# Interface chemistry of a minibinder against an S4 domain protein

The target is an S4 domain protein with the sequence: MMAAWQEHIAENSKMDRIRLDKWLWAARFYKTRSLAVQEIGKGRVFVNDQAAKPSREVAAGDHITIRKEDPALQVRVVAVSGVRGPAPVARLLYEETPDSIAARERAAEMRRLAPEPALGIETGRPTKRDRRLIDQMRGKS

The starting binder has 66 residues: SLSRRSFGVAIYLMAKRNPGIRKVVDRAIREGYISKEQVEFGRRFAERNRVESTEEFFRLRREAQQ

Predicted structure:
């Protein structure tokens, strides 16, 4: 049973590696390849938890962390592509990791419990009650 | 192609776990970027080999290369 599918996997896995900067552009994380190079050079992109150069090769199964926003986004590479296709194709090149999803959801939950930022609203000062609610949410886990 | 088969397994597993991805896969099929046969191969492969996630699939791929 296992031997046959392992042979299929081995044949497929002889395939593609691609430069990190090209993959990020193809997957639509950055609008241009040049911007991807710049962001990698700023130390905002990690491959398998290591800082990377734009020329670092990546393959399916690698993990990429992108510190573009807070919290950082982490994805698993599902497929490599040297072509920047339409959004449906690009969306299928990666899968956000469970840890990344959880971090995003927690950050969103914390924002809903925080006081409204003072974006031109004159009554938006934070209160001690709002802070206590945030502390209580942090303590539940 | 062999790359196409590996991709079929991965996108099947992603779609199984995430309804939002299932919609993306359905659109990609309608627009001709991937085929139903590719996804169906992925389904059969995952069920036959009892693979339940992309993480597991890529781990097993890595081990098979050794």
């Amino acid at each position: 049973m296992m031997a046959a599918w392992q042979e299929h996997i081995a044949e497929n896995s002889k395939m593609d590696r691609i430069r990190l900067d090209k993959w990020l552009w193809a997957a639509r994380f950055y609008k241009t390849r040049s911007l991807a190079v710049q962001e990698i050079g700023k130390g905002r992109v990690f491959v398998n938890d290591q800082a990377a150069k734009p020329s670092r090769e990546v393959a399916a199964g690698d993990h990429i962390t992108i510190r573009k926003e807070d919290p950082a986004l982490q994805v698993r590479v599902v497929a490599v592509s040297g072509v920047r296709g339409p959004a449906p194709v690009a969306r299928l090149l990666y899968e956000e990791t469970p840890d990344s999803i959880a971090a995003r959801e927690r950050a969103a939950e914390m924002r809903r419990l925080a006081p409204e930022p003072a974006l031109g609203i004159e009554t938006g000062r934070p209160t001690k009650r709002d802070r206590r609610l945030i502390d209580q949410m942090r303590g539940k886990s | 192609s062999l790359s196409r088969r590996s991709f079929g397994v991965a996108i099947y597993l992603m779609a199984k776990r995430n309804p939002g991805i299932r919609k993306v896969v359905d659109r990609a099929i309608r627009e001709g970027y991937i085929s139903k046969e590719q996804v169906e191969f992925g389904r059969r492969f995952a069920e036959r080999n009892r693979v339940e996630s992309t993480e597991e699939f890529f781990r097993l791929r890595r081990e098979a290369q050794q």

The target site combines a helix (P88, V89, R91, L92) with nearby strands (G61, R76, E95) and loops (A60, V78, A79, P86). From binder helix 1, F7, I11 and M14 cover the region around target V78, L92 and E95. Binder helix 2 and the loop residue Y33 lie along the target helix, while T54, E55 and F58 in helix 4 face the strands.

Structures and changes in binding are all predicted here, and none is measured. Each mutant of the binder is made from, and compared with, the best design so far.

## 1. L2→G/F45→P/L60→E

According to the prediction, L2→G/F45→P/L60→E makes the binder far worse at holding the target. None of the original residues makes steady contact, yet the mutant has no reliable bound position. Proline interrupts helical hydrogen bonding, so P45 may damage helix 3 and affect the interface indirectly.

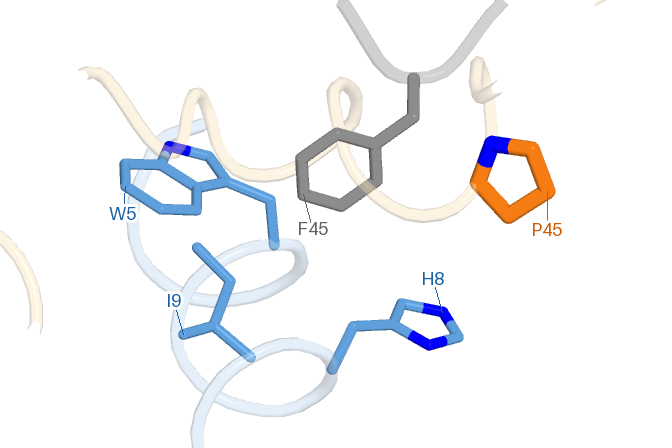
F45→P near target W5, H8 and I9, with the old side chain gray, the new one orange and target residues blue. Only one of the repeated predictions is pictured each time, with dashes for its possible hydrogen bonds; the discussion ignores those that don't recur across predictions.

## 2. F57→S/F58→R/A64→R

With F57→S/F58→R/A64→R, the binder is predicted to bind much more loosely. Of these helix 4 residues, only F58 steadily meets the target, resting on its A60, G61, R76 and V78. The mutant cannot be placed with confidence. Arginine at 58 would bring positive charge beside target R76, and losing F57 may also weaken the fold.

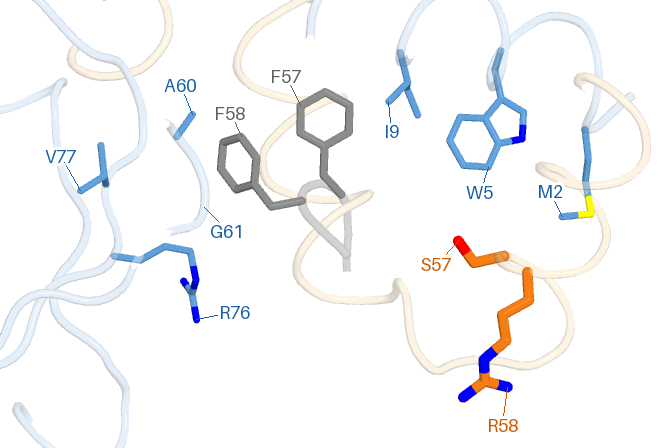
F58→R and F57→S with target residues including A60, G61 and R76.

## 3. R5→K/M14→E/R61→E

The computed effect of R5→K/M14→E/R61→E is a large reduction in binding. Binder M14 originally lies against target V78 and E95, while binder R61 grazes target A60. No dependable complex emerges for the mutant. Repulsion between the new E14 and target E95 is one plausible cause.

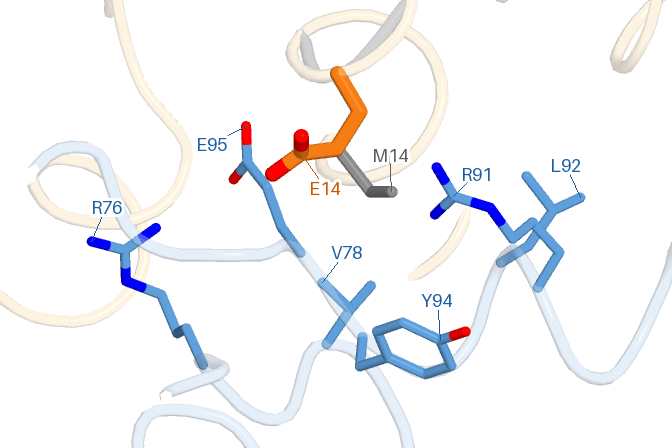
M14→E with target residues including V78, L92 and E95.

## 4. N49→Y/F58→V/A64→V

Carrying N49→Y/F58→V/A64→V, the binder forms a far weaker predicted interaction than the starting design. Its placement is uncertain, and F58 is again the only steady contact replaced. Valine is hydrophobic but probably too small to span the surface from target A60 to V78.

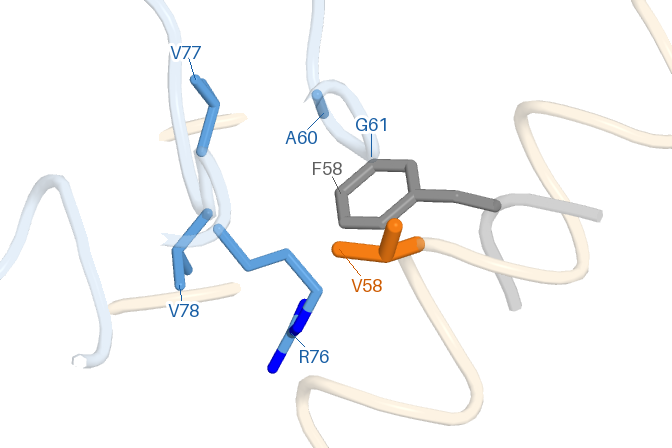
F58→V with target A60, G61, R76, V77 and V78.

## 5. L2→E/M14→R/V24→D

In the prediction, L2→E/M14→R/V24→D makes the binder far better at holding the target, and this mutant becomes the best design so far. In helix 1, R14 gives up methionine's contact with target V78, stays against target E95, and hydrogen bonds to the target backbone at L92 and Y94. In helix 2, D24 keeps valine's packing on target P88 and L92 and turns the contact with target R91 into a salt bridge.

Both changes look complementary: arginine offers donors to backbone carbonyls near an acid, and aspartate faces a positive charge. Position 2 has no steady contact before or after. The binder also shifts, its S3 bonding to target D16 and its F7 reaching target L93, so the gain cannot be assigned to one mutation.

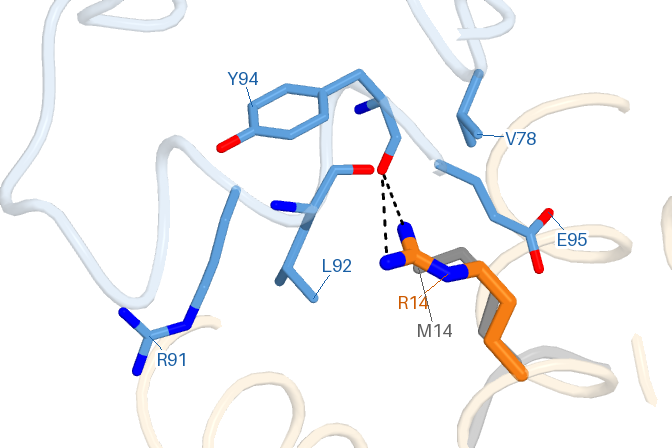
M14→R with target V78, R91, L92, Y94 and E95.

## 6. D24→E/E55→A/R61→Y

The D24→E/E55→A/R61→Y mutant is expected to bind much more loosely than the best design so far. Binder E24 keeps the salt bridge to target R91 but leaves target L92. In helix 4, Y61 trades a hydrogen bond to the target's A60 backbone for packing on its W5, I9 and M15, while position 55 stays marginal. Binder F7, R27 and A28 also lose contacts, suggesting that a retained charge pair cannot offset a poorer fit along the target helix.

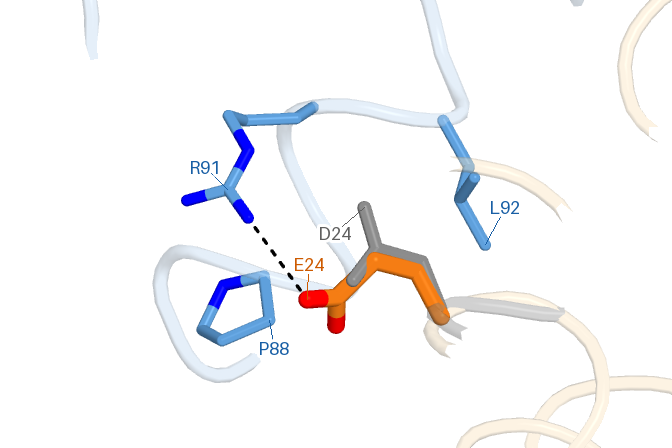
D24→E with target P88, R91 and L92.

## 7. S1→Q/R14→Y/D24→I

The modelled effect of S1→Q/R14→Y/D24→I is a steep drop in binding. Binder Y14 packs broadly and still bonds to the target backbone, now at R91 and Y94, while Q1 makes no steady contact. I24 cannot form the salt bridge to target R91, and the binder shifts, drawing F7 off target L92 and L93. These losses may outweigh the tyrosine's added packing.

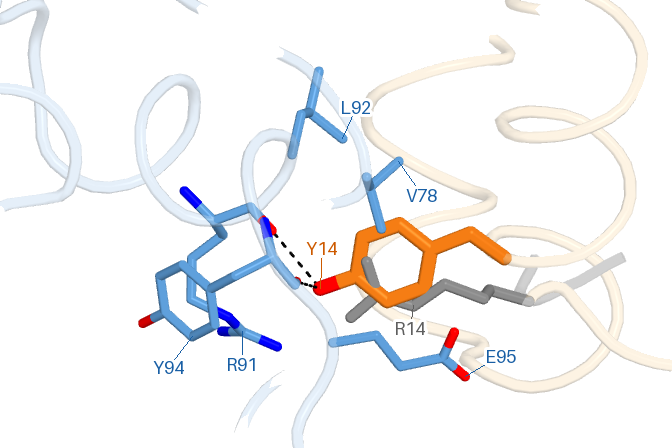
R14→Y with target V78, R91, L92, Y94 and E95.

## 8. S6→Q/R27→Q/V51→I

Carrying S6→Q/R27→Q/V51→I, the binder roughly matches the best design so far in predicted binding, and the mutations are not kept. Binder Q27 retains target P88 but loses P86, and position 6 remains peripheral. As the binder shifts, its I51, N49 and L60 meet target W5, while F7 leaves target L93. Gains and losses appear to balance.

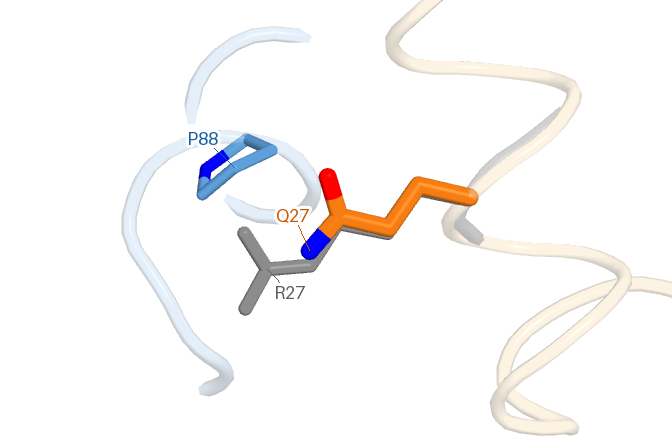
R27→Q with target P88.

## 9. S3→Y/T54→E/R61→I

According to the prediction, S3→Y/T54→E/R61→I greatly weakens the binder's hold. All three original residues make hydrogen bonds: S3 to target M15 and D16, T54 to target E95, and R61 to the target backbone at A60. The mutant has no well-defined placement. Besides endangering these bonds, it would set E54 beside target E95, a probable repulsion.

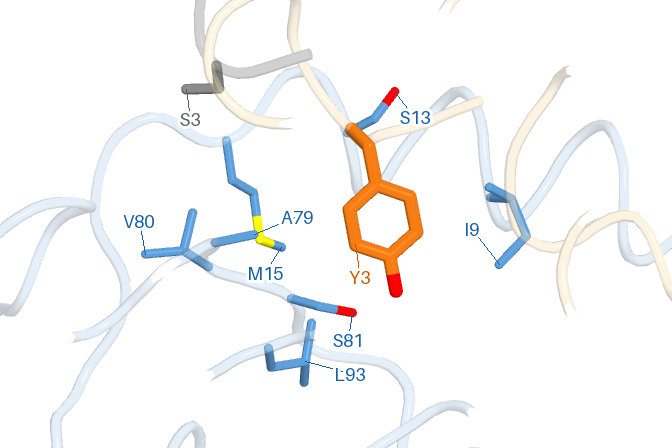
S3→Y with target residues including S13, M15 and V80.

## 10. F7→M/A28→G/I34→Q

With F7→M/A28→G/I34→Q, predicted binding is much looser. Binder M7 keeps target A79 and L92 but loses V78 and L93, which the aromatic ring also covers. G28 only skims target V89, where alanine packs, and Q34 makes only glancing contact. The binder shifts and gains contacts with target W5 and Q6, but these apparently cannot replace the lost hydrophobic packing.

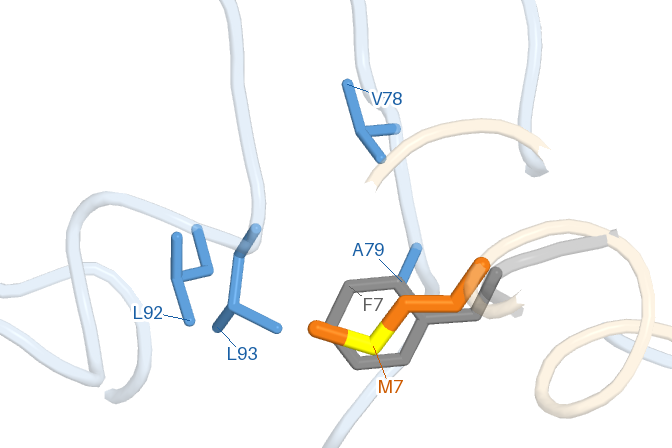
F7→M with target V78, A79, L92 and L93.

## 11. F7→N/E31→F/Y33→R

The effect of F7→N/E31→F/Y33→R is a large predicted loss of binding. Before mutation, binder F7 covers the patch around target V78 and L92, Y33 rests on target V83, G85, P86 and V89, and E31 brushes target P86. No reliable arrangement is found afterwards. Replacing both rings with polar side chains probably suits these nonpolar surfaces poorly.

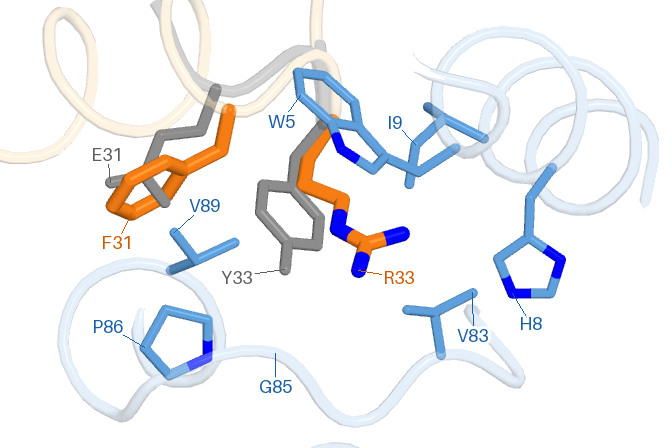
Y33→R and E31→F with target residues including V83, G85, P86 and V89.

## 12. R4→H/R22→K/E31→I

Carrying R4→H/R22→K/E31→I, the binder forms a stronger predicted interaction and becomes the best design so far. Where glutamate hardly reaches target P86, I31 in helix 2 packs against target W5, P86 and V89, and its backbone hydrogen bonds to that tryptophan. Binder H4 gains contact with target S13, while position 22 stays off the interface.

The binder's S1 and E2 also make new backbone hydrogen bonds to target S13 and D16, respectively, although R27 and Y33 leave target P86. Either the nonpolar packing or the rearranged N-terminus could underlie the gain.

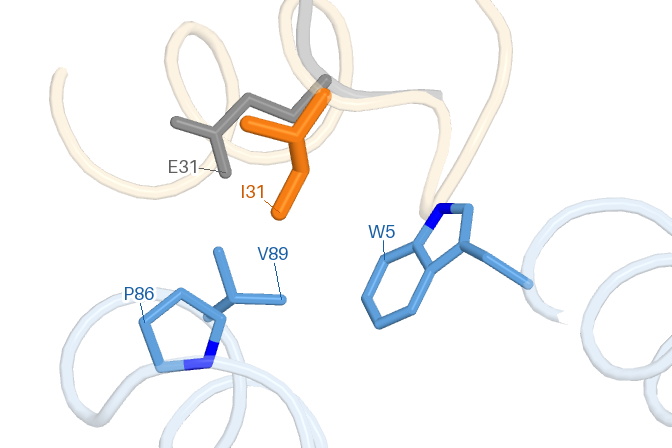
E31→I with target W5, P86 and V89.

## 13. I11→V/V25→M/Y33→E

In the prediction, I11→V/V25→M/Y33→E makes the binder worse at holding the target. Binder Y33 by now lies against target W5, I9, V83 and V89 and hydrogen bonds to target S81 and the V83 backbone. Glutamate keeps only the V89 contact, presumably lacking the ring's surface and reach. M25 also loosens the packing on target L92, while position 11 remains marginal.

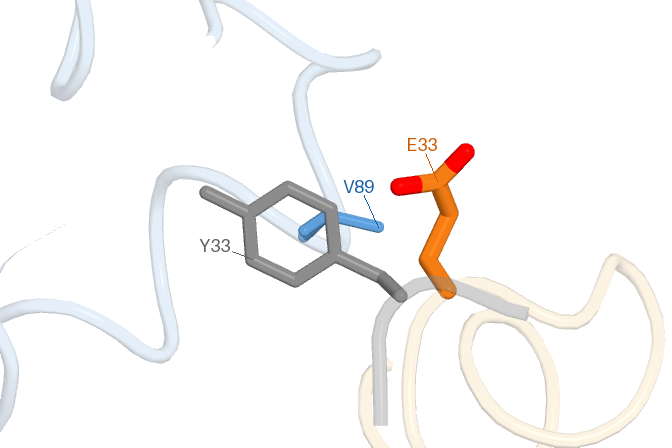
Y33→E with target V89.

## 14. A28→V/T54→Q/F58→V

The A28→V/T54→Q/F58→V mutant is computed to bind far more loosely, with no trustworthy bound structure. V28 may crowd target V89, where alanine fits, and Q54 may be too long to reproduce threonine's bond to target E95. F58→V again removes the ring from target A60, G61, R76 and V78, though its share of the loss is not isolated.

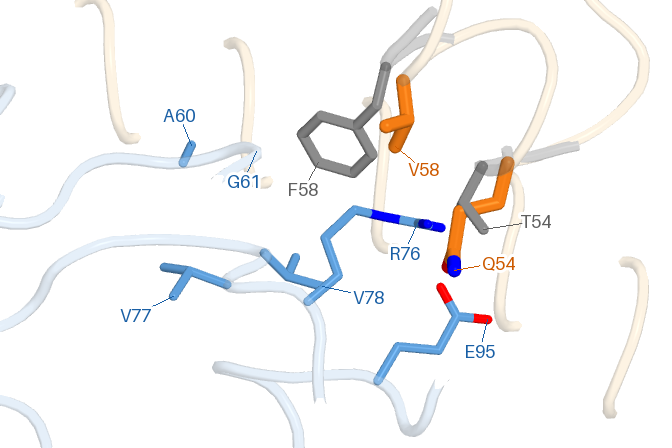
F58→V and T54→Q with target residues including A60, R76, V78 and E95.

## 15. S1→W/V25→Y/F58→M

The predicted effect of S1→W/V25→Y/F58→M is a large reduction in binding. Binder M58 touches the same target residues as phenylalanine, so its contacts do not explain the result. W1 loses serine's hydrogen bonds to target S13, and Y25 scarcely meets target L92, where valine packs. The binder shifts, breaking the bonds from I31 to target W5 and from Y33 to target S81, perhaps to accommodate the bulkier side chains.

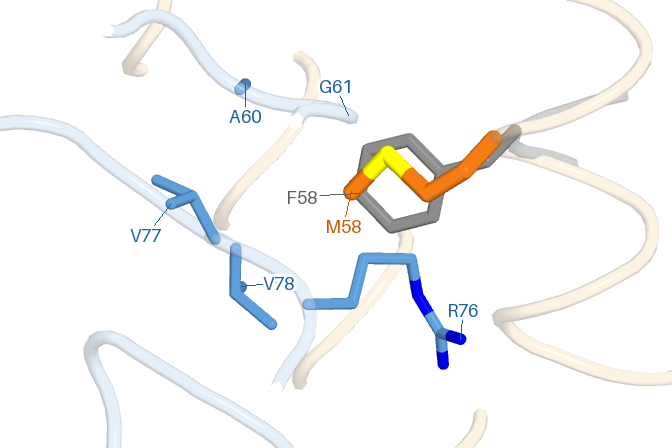
F58→M with target A60, G61, R76, V77 and V78.

## 16. R27→Q/I31→S/I34→V

With R27→Q/I31→S/I34→V, the modelled interaction is about as strong as that of the best design so far, which is retained. Binder S31 loses isoleucine's packing, Q27 keeps only target P88, and position 34 has no steady contact. The binder shifts, losing N-terminal hydrogen bonds while I11 gains target L92 and Y33 regains target P86. Isoleucine at 31 therefore seems dispensable when other packing compensates.

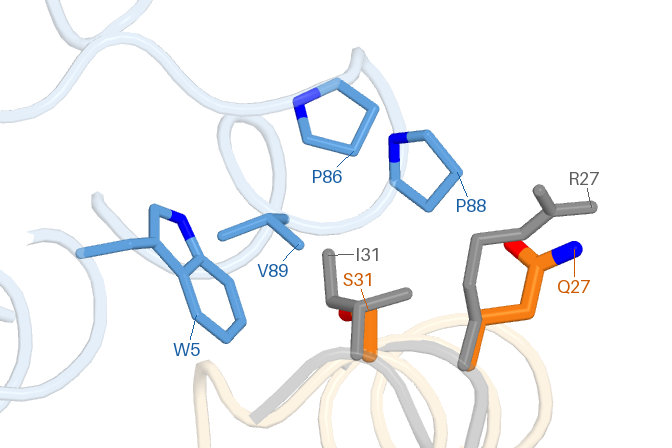
I31→S and R27→Q with target W5, P86, P88 and V89.

## 17. I11→R/R14→K/D24→N

According to the prediction, I11→R/R14→K/D24→N leaves binding about the same, and the mutations are not carried forward. Binder K14 loses arginine's bonds to the target backbone, and N24 keeps target P88 but loses L92 and the R91 salt bridge. However, R11, a helical turn from position 14, now bonds to the target's L92 backbone and forms a salt bridge with its E95. This formerly marginal position appears to take over part of R14's role.

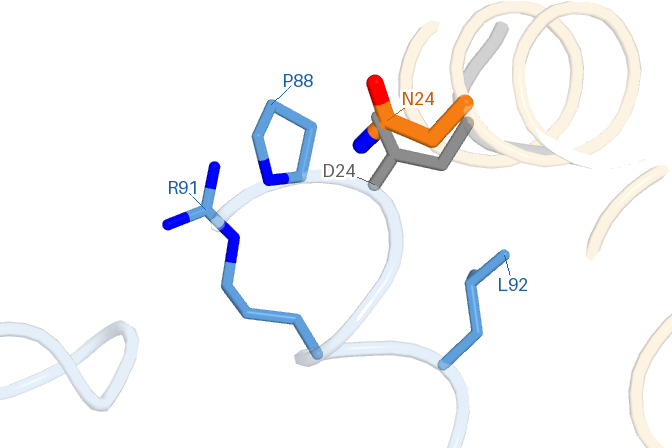
D24→N with target P88, R91 and L92.

## 18. D24→M/Y33→V/T54→W

The D24→M/Y33→V/T54→W mutant is expected to bind much more loosely, and its position on the target is unresolved. It removes the side chains that bond to target R91 (binder D24), S81 and V83 (binder Y33), and E95 (binder T54). Disturbing these separate regions together probably leaves too little to orient the binder.

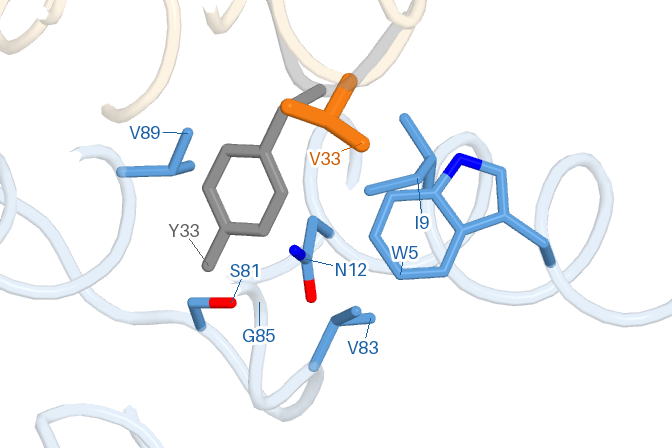
Y33→V with target residues including W5, I9, S81, V83 and V89.

## The best design and what the target favors

The best design overall combines L2→E/M14→R/V24→D with R4→H/R22→K/E31→I and is predicted to bind far better than the start, through a confidently modelled interface.

Its sequence is: SESHRSFGVAIYLRAKRNPGIKKDVDRAIRIGYISKEQVEFGRRFAERNRVESTEEFFRLRREAQQ

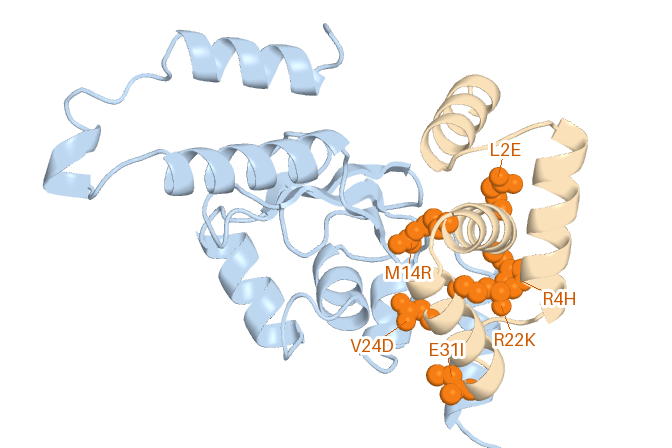
The final complex, with the target pale blue, the binder pale orange and side chains that differ from the start as orange spheres.

Because the mutations come in groups, preferences at single positions are inferences. The predictions favor aromatic anchors on the binder: F7 on target V78, A79, L92 and L93, F58 on target A60, G61, R76 and V78, and Y33, which combines packing with hydrogen bonds to target S81 and V83. Every mutant that replaces one of these fares worse.

Around the anchors, the predictions favor an arginine in helix 1 that reaches the target backbone near L92 and E95, at position 14 or possibly 11. They also favor a short polar residue at 24, with aspartate pairing with target R91, and threonine at 54 to bond to target E95. Compact nonpolar residues at 25 and 28 suit target L92 and V89, while positions 27 and 31 allow some variation.

The changes to avoid, on these predictions, are shrinking or charging the aromatic anchors, placing acids beside target E95, adding bulk at 25, 28 or 54, and putting proline inside a binder helix.